Editing a nanobody against a response regulator receiver domain protein

The target was a response regulator receiver domain-containing protein from Thermodesulfobacteriota, possibly a single domain of it: MHRCQSDQYKRHFTSSLFSAYAKQPDAFDLVITDQTMPGLTGTQLAERILKIDPNQPIILCTGFSELVSEEKAKAMGIRILALKPINMHQLSLLIREALIA

The starting binder was a nanobody (VHH): QVQLQESGGGLVQAGGSLRLSCAASGTISGDWYVGWYRQAPGKQREWVAGIFDNGRTRYADFVKGRFTISRDNAKNTVFLQMNSLKPEDTAVYYCNRLDIDYVTDDDPWGKGTQVTVSS

The two are predicted to dock like this:
């Protein structure tokens, strides 16, 4: 599971996350990713994940300067597009929303 | 770079069957996933089924029970057996590979193979 970037969290490298996801996709209830990361972008990671499981709940966290449109995210199958900064309370609400079937 | 080519599409009456092939042009090494996808006119491409290099399979809810994905590693080919076809299954069908172990550019989508199911 990759968590949304904030000042409180350490960013994880995306290529390692995709390999871990692909080997056990059923082990992940939710994927949280930032748009701007070393290697794959959040949308690139989401595209790969959704090629394996189009119903995978994904929260994509983006800043204003990173310009991911809500229409593009929805068309890709991303469950929630979240605008940074996000505090822990806001994050917990988004997690609950993403997991509702 | 491995290239995948789709074949086996055609025109079939509702209730009929088709077997699609996804043939690789080179040796596939490492861990991989091959998915079948389809796109009807005016709609987005949607996932149908997938198979991992270890033989594990996954299916979209709408095709589960009617389609079977399989592979022949000796021929570097992945198959989609489609039974009990419905007019709603009419689409261009594509296969596409993900390299699980390596960061690579995504494979481009091929031309696909047309499946047309008449009522």
């Amino acid at each position: 599971m990759h968590r949304c970037q904030s000042d409180q969290y350490k960013r994880h490298f995306t290529s390692s996350l995709f390999s871990a996801y692909a080997k056990q996709p059923d082990a992940f209830d939710l994927v949280i990713t930032d748009q701007t990361m070393p290697g794959l972008t959040g949308t690139q990671l989401a595209e790969r994940i959704l090629k394996i499981d189009p119903n995978q709940p994904i929260i994509l966290c983006t800043g204003f300067s990173e310009l991911v449109s809500e229409e593009k995210a929805k068309a890709m199958g991303i469950r929630i597009l979240a605008l940074k900064p996000i505090n822990m309370h806001q994050l917990s609400l988004l997690i609950r929303e993403a997991l509702i079937a | 770079q491995v290239q995948l080519q789709e074949s086996g599409g055609g025109l079939v009456q509702a209730g009929g069957s088709l077997r699609l092939s996804c043939a690789a042009s080179g040796t596939i090494s490492g861990d991989w996933y091959v998915g079948w996808y389809r796109q009807a006119p005016g709609k987005q491409r949607e996932w149908v089924a997938g198979i991992f290099d270890n033989g594990r399979t996954r299916y979209a809810d709408f095709v589960k029970g009617r389609f079977t994905i399989s592979r022949d590693n000796a021929k570097n080919t992945v198959f989609l057996q489609m039974n009990s076809l419905k007019p709603e299954d009419t689409a261009v069908y594509y296969c596409n590979r993900l390299d699980i172990d390596y960061v690579t550019d995504d494979d481009p989508w091929g031309k696909g193979t047309q499946v047309t199911v008449s009522s």

The site comprised target helix residues Phe18, Ser19, Ala22, Lys23, Pro25, Asp26, Arg48, Lys51 and Ile52, plus loop residues Leu40, Asp53 and Pro54. Numbering is sequential along each chain, with no antibody scheme. All structures and outcomes here came from computational prediction, and none was measured.

At the start, the binder's CDR2 residues Arg56 and Arg58 formed salt bridges with target Asp26, and Arg58 also paired with target Asp53. In CDR3, Leu98 lay against target Phe18, Arg48, Lys51 and Ile52, while Ile100 covered target Ser19 and Ala22. Tyr33 of CDR1 and the framework's Tyr37 and Trp47 met target Ile52, Lys51 and Pro54, respectively. Each variant was made from, and compared with, the best design so far, called the parent.

1. Arg56Leu with Asp99Gly was computed to be strongly unfavorable. In the parent, Arg56 paired with target Asp26, while Asp99 only grazed target Phe18. The variant could not be placed reliably on the target. Leucine cannot form a salt bridge and glycine may have loosened CDR3, so either edit could have been responsible.

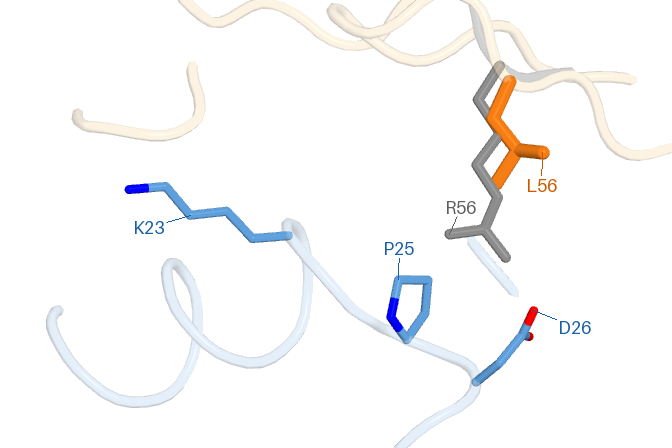
Arg56Leu is overlaid on the parent's pose near target Lys23, Pro25 and Asp26, with the old side chain gray, the new one orange and target residues blue. The close-ups each come from a single predicted structure, whose polar contacts are dashed; some don't hold up in repeat predictions, and the text doesn't count them.

2. With Asp101His and Val103Ile, computed binding went down sharply. These CDR3 positions had supplied a salt bridge to target Lys23 and packing against target Ser15, respectively. No dependable binding mode emerged, and the loss of negative charge could not be separated from the added bulk.

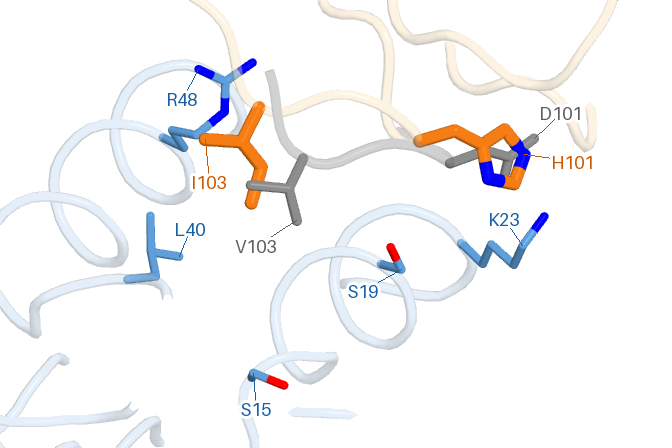
Val103Ile and Asp101His are shown with target Ser15, Ser19, Lys23, Leu40 and Arg48.

3. Tyr33Leu plus Arg56Gln sent computed binding far down. The edits removed an aromatic ring from beside target Ile52 and a positive charge from beside target Asp26. Glutamine is polar but cannot form an ion pair, which may have mattered, although the variant's placement was too uncertain to tell.

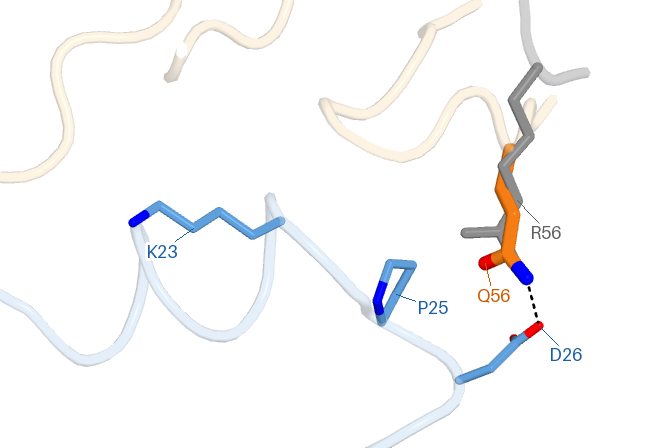
Arg56Gln is shown with target Lys23, Pro25 and Asp26.

4. Asp105Gln was computed to be favorable, and this variant became the parent. Neither side chain at this CDR3 position held a steady target contact. Elsewhere, binder Arg58 gained packing against target Pro25, and binder Asp99 gained a backbone hydrogen bond to target Arg48. The benefit was presumably indirect, perhaps through the way the loop settled.

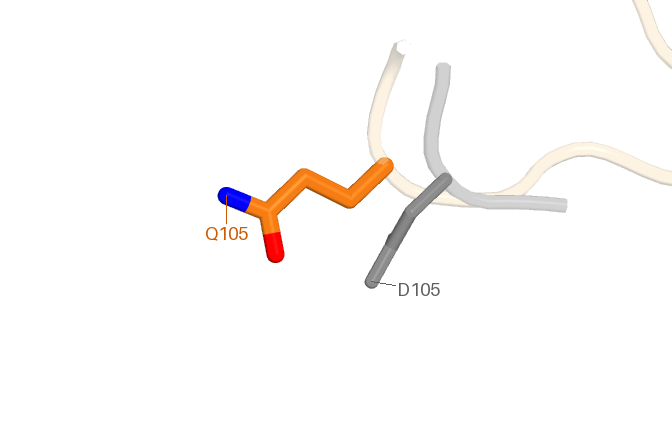
Asp105Gln is shown with no target residue near enough to draw.

5. Computed binding went down steeply with Tyr33Asn and Arg58Ile. Position 33 let go of target Ile52, and position 58 traded its contacts with target Pro25, Asp26 and Asp53 for packing against target Phe18. The whole binder shifted: its residues 52 to 54 engaged target Lys23, while its Tyr37 and Trp47 left target Lys51 and Pro54. The new contacts apparently did not make up for the old arrangement.

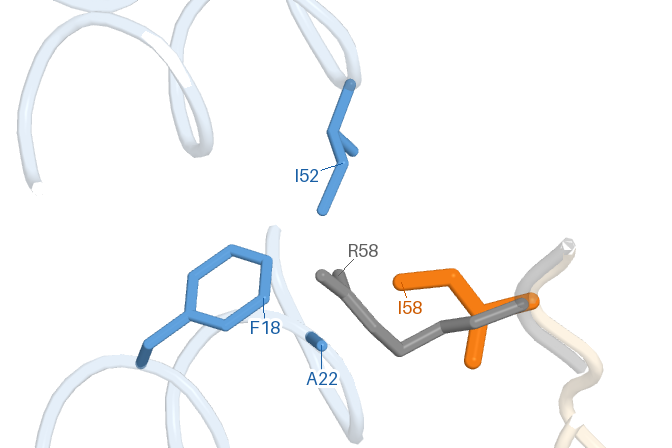
Arg58Ile is shown with target Phe18, Ala22 and Ile52, with the parent overlaid on the new pose.

6. Leu98Ile alone was computed to be unfavorable. Isoleucine kept target Arg48 and Lys51 and reached Phe18, but lost target Ile52. The backbone hydrogen bond from binder Asp99 to target Arg48 also went, as did binder Trp109's contact with target Lys51. Leucine and isoleucine differ only in branching, so shape seemed to matter here along with hydrophobicity.

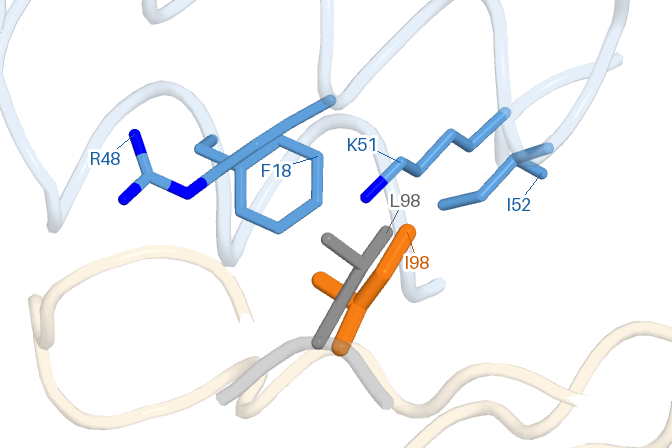
Leu98Ile is shown among target Phe18, Arg48, Lys51 and Ile52.

7. Asp31Lys together with Arg56Leu brought computed binding down. In CDR1, Asp31 had brushed target Lys23, while Arg56 had bonded to that lysine's backbone, rested on target Pro25 and paired with target Asp26. Neither replacement held a contact. Losing the arginine was the more obvious cost, but a new positive charge near target Lys23 may have contributed.

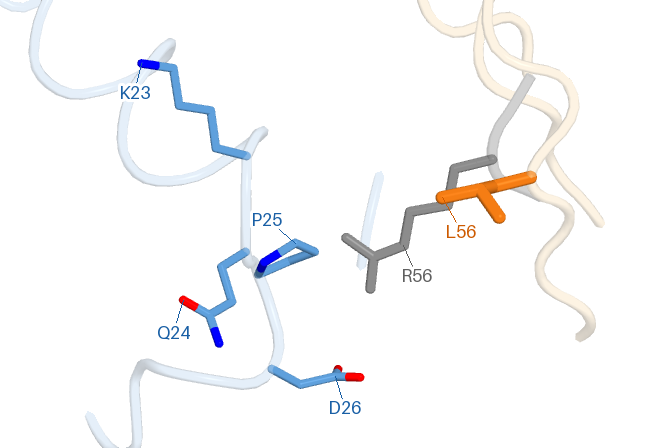
Arg56Leu is shown with target Lys23, Gln24, Pro25 and Asp26.

8. Leu98Asp was computed to be highly unfavorable. Leucine had nestled against target Ile52, Arg48 and Lys51, and without it no reliable complex was predicted. Although arginine and lysine end in positive charges, their stems are hydrocarbon, and this spot probably needed nonpolar cover that a short carboxylate could not give.

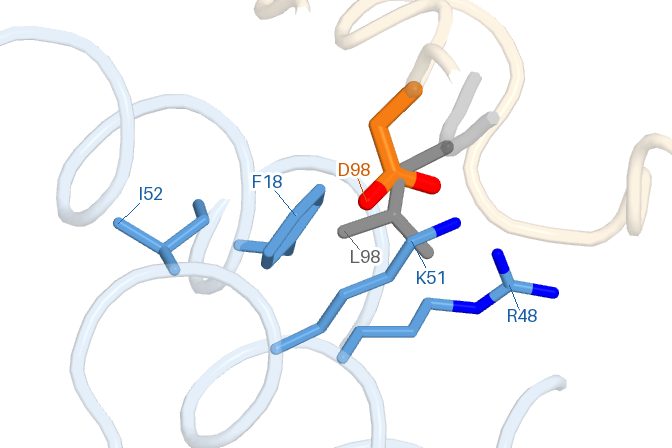
Leu98Asp is shown among target Phe18, Arg48, Lys51 and Ile52.

9. With Arg58Val and Ile100Lys, computed binding went a long way down. Valine could not preserve the salt bridges to target Asp26 and Asp53, and lysine put a charge where isoleucine had covered target Ser19 and Ala22. Both were plausible costs, but the variant had no trustworthy pose to inspect.

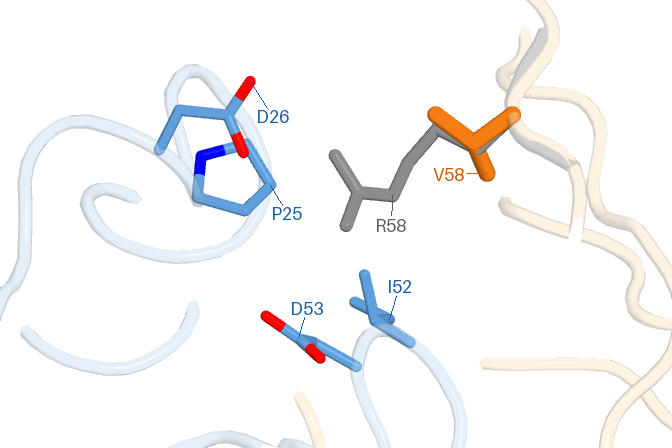
Arg58Val is overlaid on the parent's pose near target Pro25, Asp26, Ile52 and Asp53.

10. Tyr33Phe with Tyr102Glu moved computed binding up, and both edits were carried forward. Phe33 still lay against target Ile52, so that contact did not need the hydroxyl. Tyr102 had skimmed target Arg48, whereas Glu102 made no lasting contact. Binder Trp47 replaced Tyr37 in bonding to the backbone of target Lys51, binder Arg58 gained packing and a hydrogen bond at target Ile52, and binder Asp106 lost both a salt bridge to target Arg48 and a like-charge approach to target Glu47. Neither edit could be credited alone.

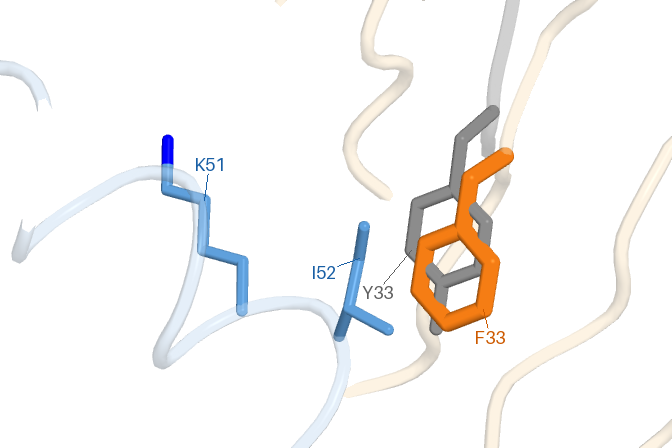
Tyr33Phe is shown beside target Lys51 and Ile52.

11. The pair Val103Leu and Asp106Lys was computed to be very unfavorable. Leu103 retained target Ser15, Phe18 and Leu40 but lost Arg48, and position 106 had no steady contact before or after. Binder Asp101 also lost its salt bridge to target Lys23, and binder Thr104 its backbone hydrogen bond to target Arg48. A more positive CDR3 may have suited this basic surface poorly.

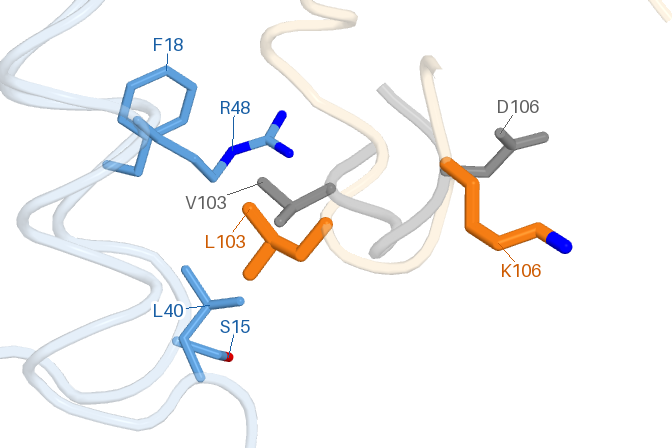
Val103Leu and Asp106Lys are shown with target Ser15, Phe18, Leu40 and Arg48.

12. Arg58Lys left computed binding about the same, so the parent was kept. Arginine had paired with target Asp26 and Asp53 and bonded to the backbone of target Ile52, while lysine only grazed target Ile52 and Asp53. Among other changes, binder Tyr37 regained its bond to target Lys51 and binder Leu98 reached target Phe18, perhaps compensating. The salt bridges thus appeared dispensable, at least with the positive charge retained.

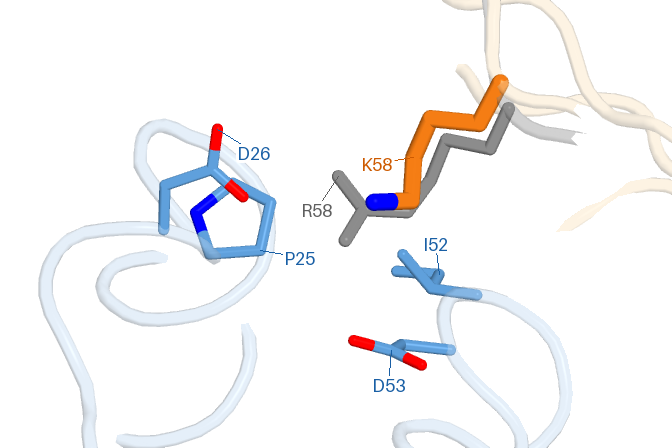
Arg58Lys is shown with target Pro25, Asp26, Ile52 and Asp53.

13. Phe52Tyr drove computed binding sharply down. This CDR2 ring left target Pro25 to lie against target Ala22 and hydrogen bond to its backbone. Despite some gains elsewhere, binder Trp47 lost its bond to target Lys51, and binder Arg58 and Asn96 lost packing against target Ile52 and Lys51, respectively. Accommodating the hydroxyl may have disturbed the surrounding fit.

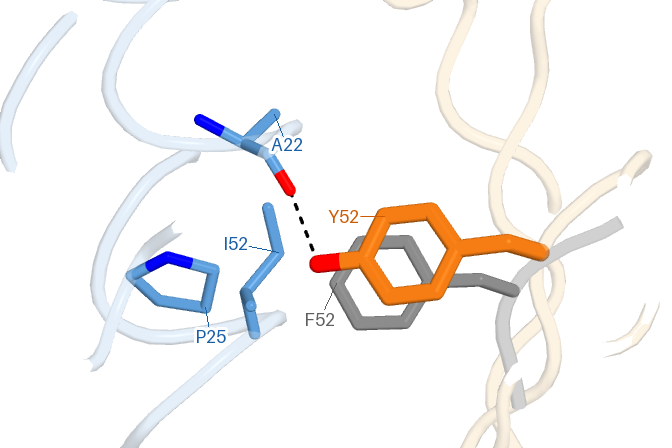
Phe52Tyr is shown with target Ala22, Pro25 and Ile52.

14. Asp99Glu plus Val103Leu was computed to be roughly neutral, and the parent stayed. Position 99 lost its backbone hydrogen bond to target Arg48, and position 103 kept target Ser15 and Leu40 but gave up Phe18 and Arg48. Gains may have balanced this, as binder Asp101 bonded to target Ser19 and binder Tyr37 and Trp109 engaged target Lys51.

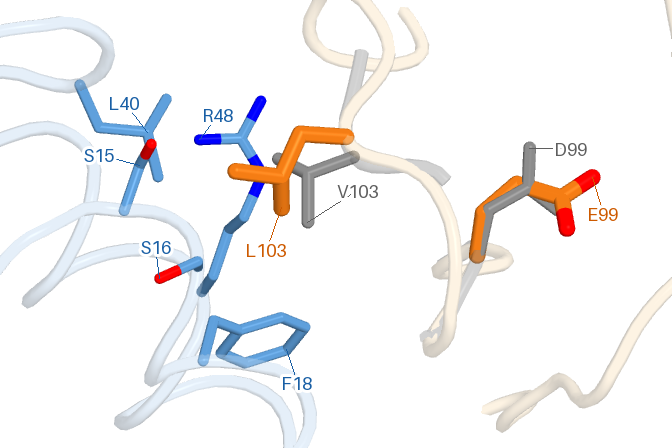
Val103Leu and Asp99Glu are shown with target Ser15, Ser16, Phe18, Leu40 and Arg48.

15. Computed binding went far down with Phe33Leu and Val103Pro. Phe33 had covered target Ile52, and Val103 had touched target Ser15, Phe18, Leu40 and Arg48. The variant could not be positioned with confidence. Loss of the ring, proline's restriction of the CDR3 backbone, or both could have been the cause.

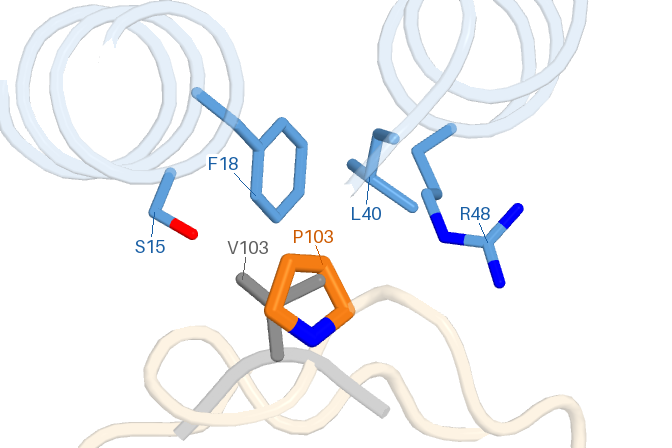
Val103Pro is shown with target Ser15, Phe18, Leu40 and Arg48.

16. Asn54Asp with Val103Leu was computed to be favorable and gave the new parent. Position 54 in CDR2 had no steady contact in either form, and Leu103 kept only target Leu40 of valine's partners. Binder Arg56 gained a hydrogen bond to the backbone of target Ala22. These contacts did not fully explain the gain, and leucine's mixed results alongside other edits argued against crediting it alone.

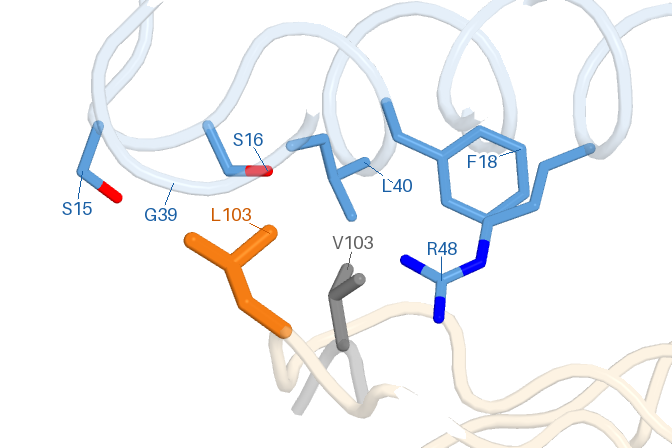
Val103Leu is shown with target Ser15, Ser16, Phe18, Gly39, Leu40 and Arg48.

17. Asn96Tyr and Leu98Ser together took computed binding steeply down. In CDR3, Tyr96 stayed against target Lys51, now bonding to its backbone, but Ser98 lost leucine's packing against target Arg48 and Lys51. Binder Arg56 also lost its bond to target Ala22. The earlier single edits at 98 made the small, polar serine a likely cause, without excluding the tyrosine.

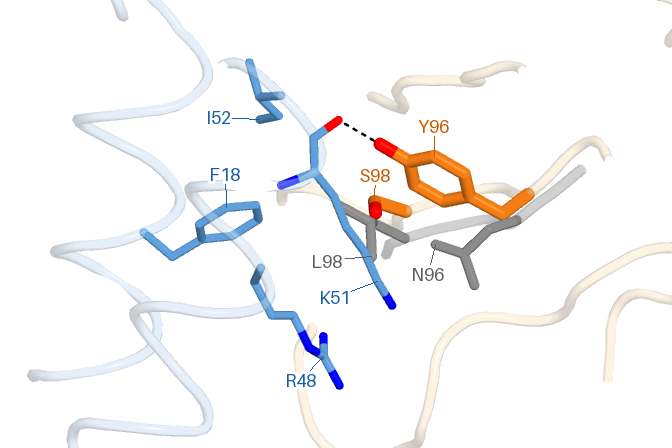
Asn96Tyr and Leu98Ser are shown with target Phe18, Arg48, Lys51 and Ile52.

18. Asn96Asp with Asp101Gly was computed to be unfavorable. Position 96 exchanged a hydrogen bond and packing at target Lys51 for a salt bridge, and position 101 lost a faint contact with target Ser19. Binder Arg58 also stopped packing against target Ile52. The ion pair may not have repaid the cost of stripping water from the charges, or glycine may have made CDR3 too flexible.

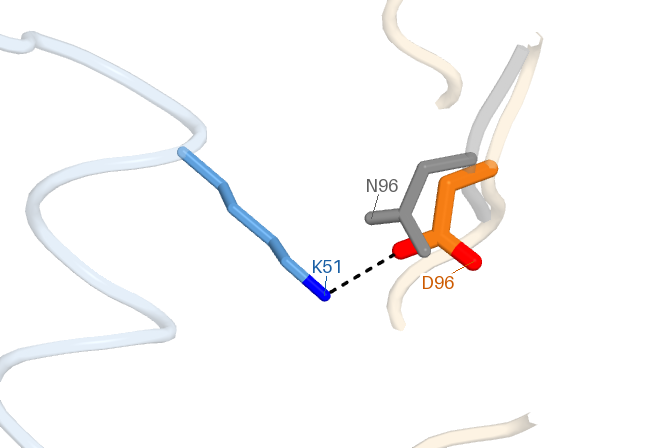
Asn96Asp is shown beside target Lys51.

The best design overall was variant 16, carrying Tyr33Phe, Asn54Asp, Tyr102Glu, Val103Leu and Asp105Gln. Its computed binding was far above that of the start, and its interface was predicted with moderate confidence.

Its sequence was: QVQLQESGGGLVQAGGSLRLSCAASGTISGDWFVGWYRQAPGKQREWVAGIFDDGRTRYADFVKGRFTISRDNAKNTVFLQMNSLKPEDTAVYYCNRLDIDELTQDDPWGKGTQVTVSS

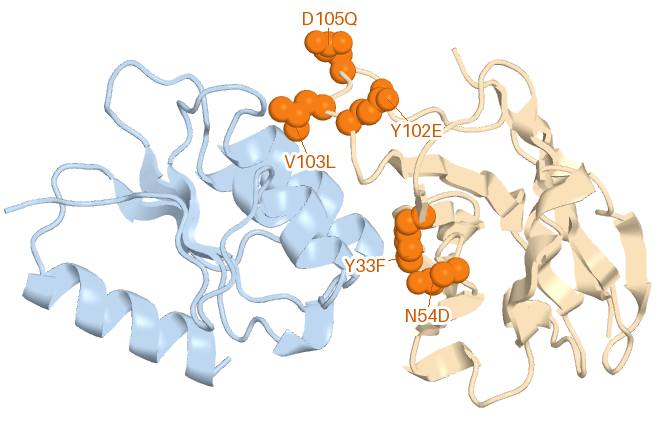
The final complex is shown with the target pale blue, the binder pale orange and the side chains that differ from the start as orange spheres.

Against this target, the predictions favored nonpolar cover over Arg48, Lys51, Ile52 and Ala22. The clearest preferences in the binder, each supported by single edits, were leucine at 98 over isoleucine or aspartate, and phenylalanine at 52 over tyrosine. Paired edits suggested keeping an aromatic ring at 33, asparagine at 96 and isoleucine at 100, with valine or leucine at 103 beside target Leu40. Binder Trp47 and the Thr104 backbone also supported the modelled interface but were never edited.

The predictions also favored matching the local charge: arginine at binder 56 and arginine or lysine at 58, near target Asp26 and Asp53, and an acidic CDR3 facing the target's basic residues. In the final model, binder Asp107 paired with target Arg48, and Asp31 of CDR1 with target Lys23. Variants that removed the positive charge at 56 or 58, added lysine at 31, 100 or 106, or put glycine or proline into CDR3 were all disfavored, though each carried a second edit. A new hydrogen bond or salt bridge did not ensure better predicted binding, and every favorable variant preserved the central packing while including an edit at a position with little or no target contact.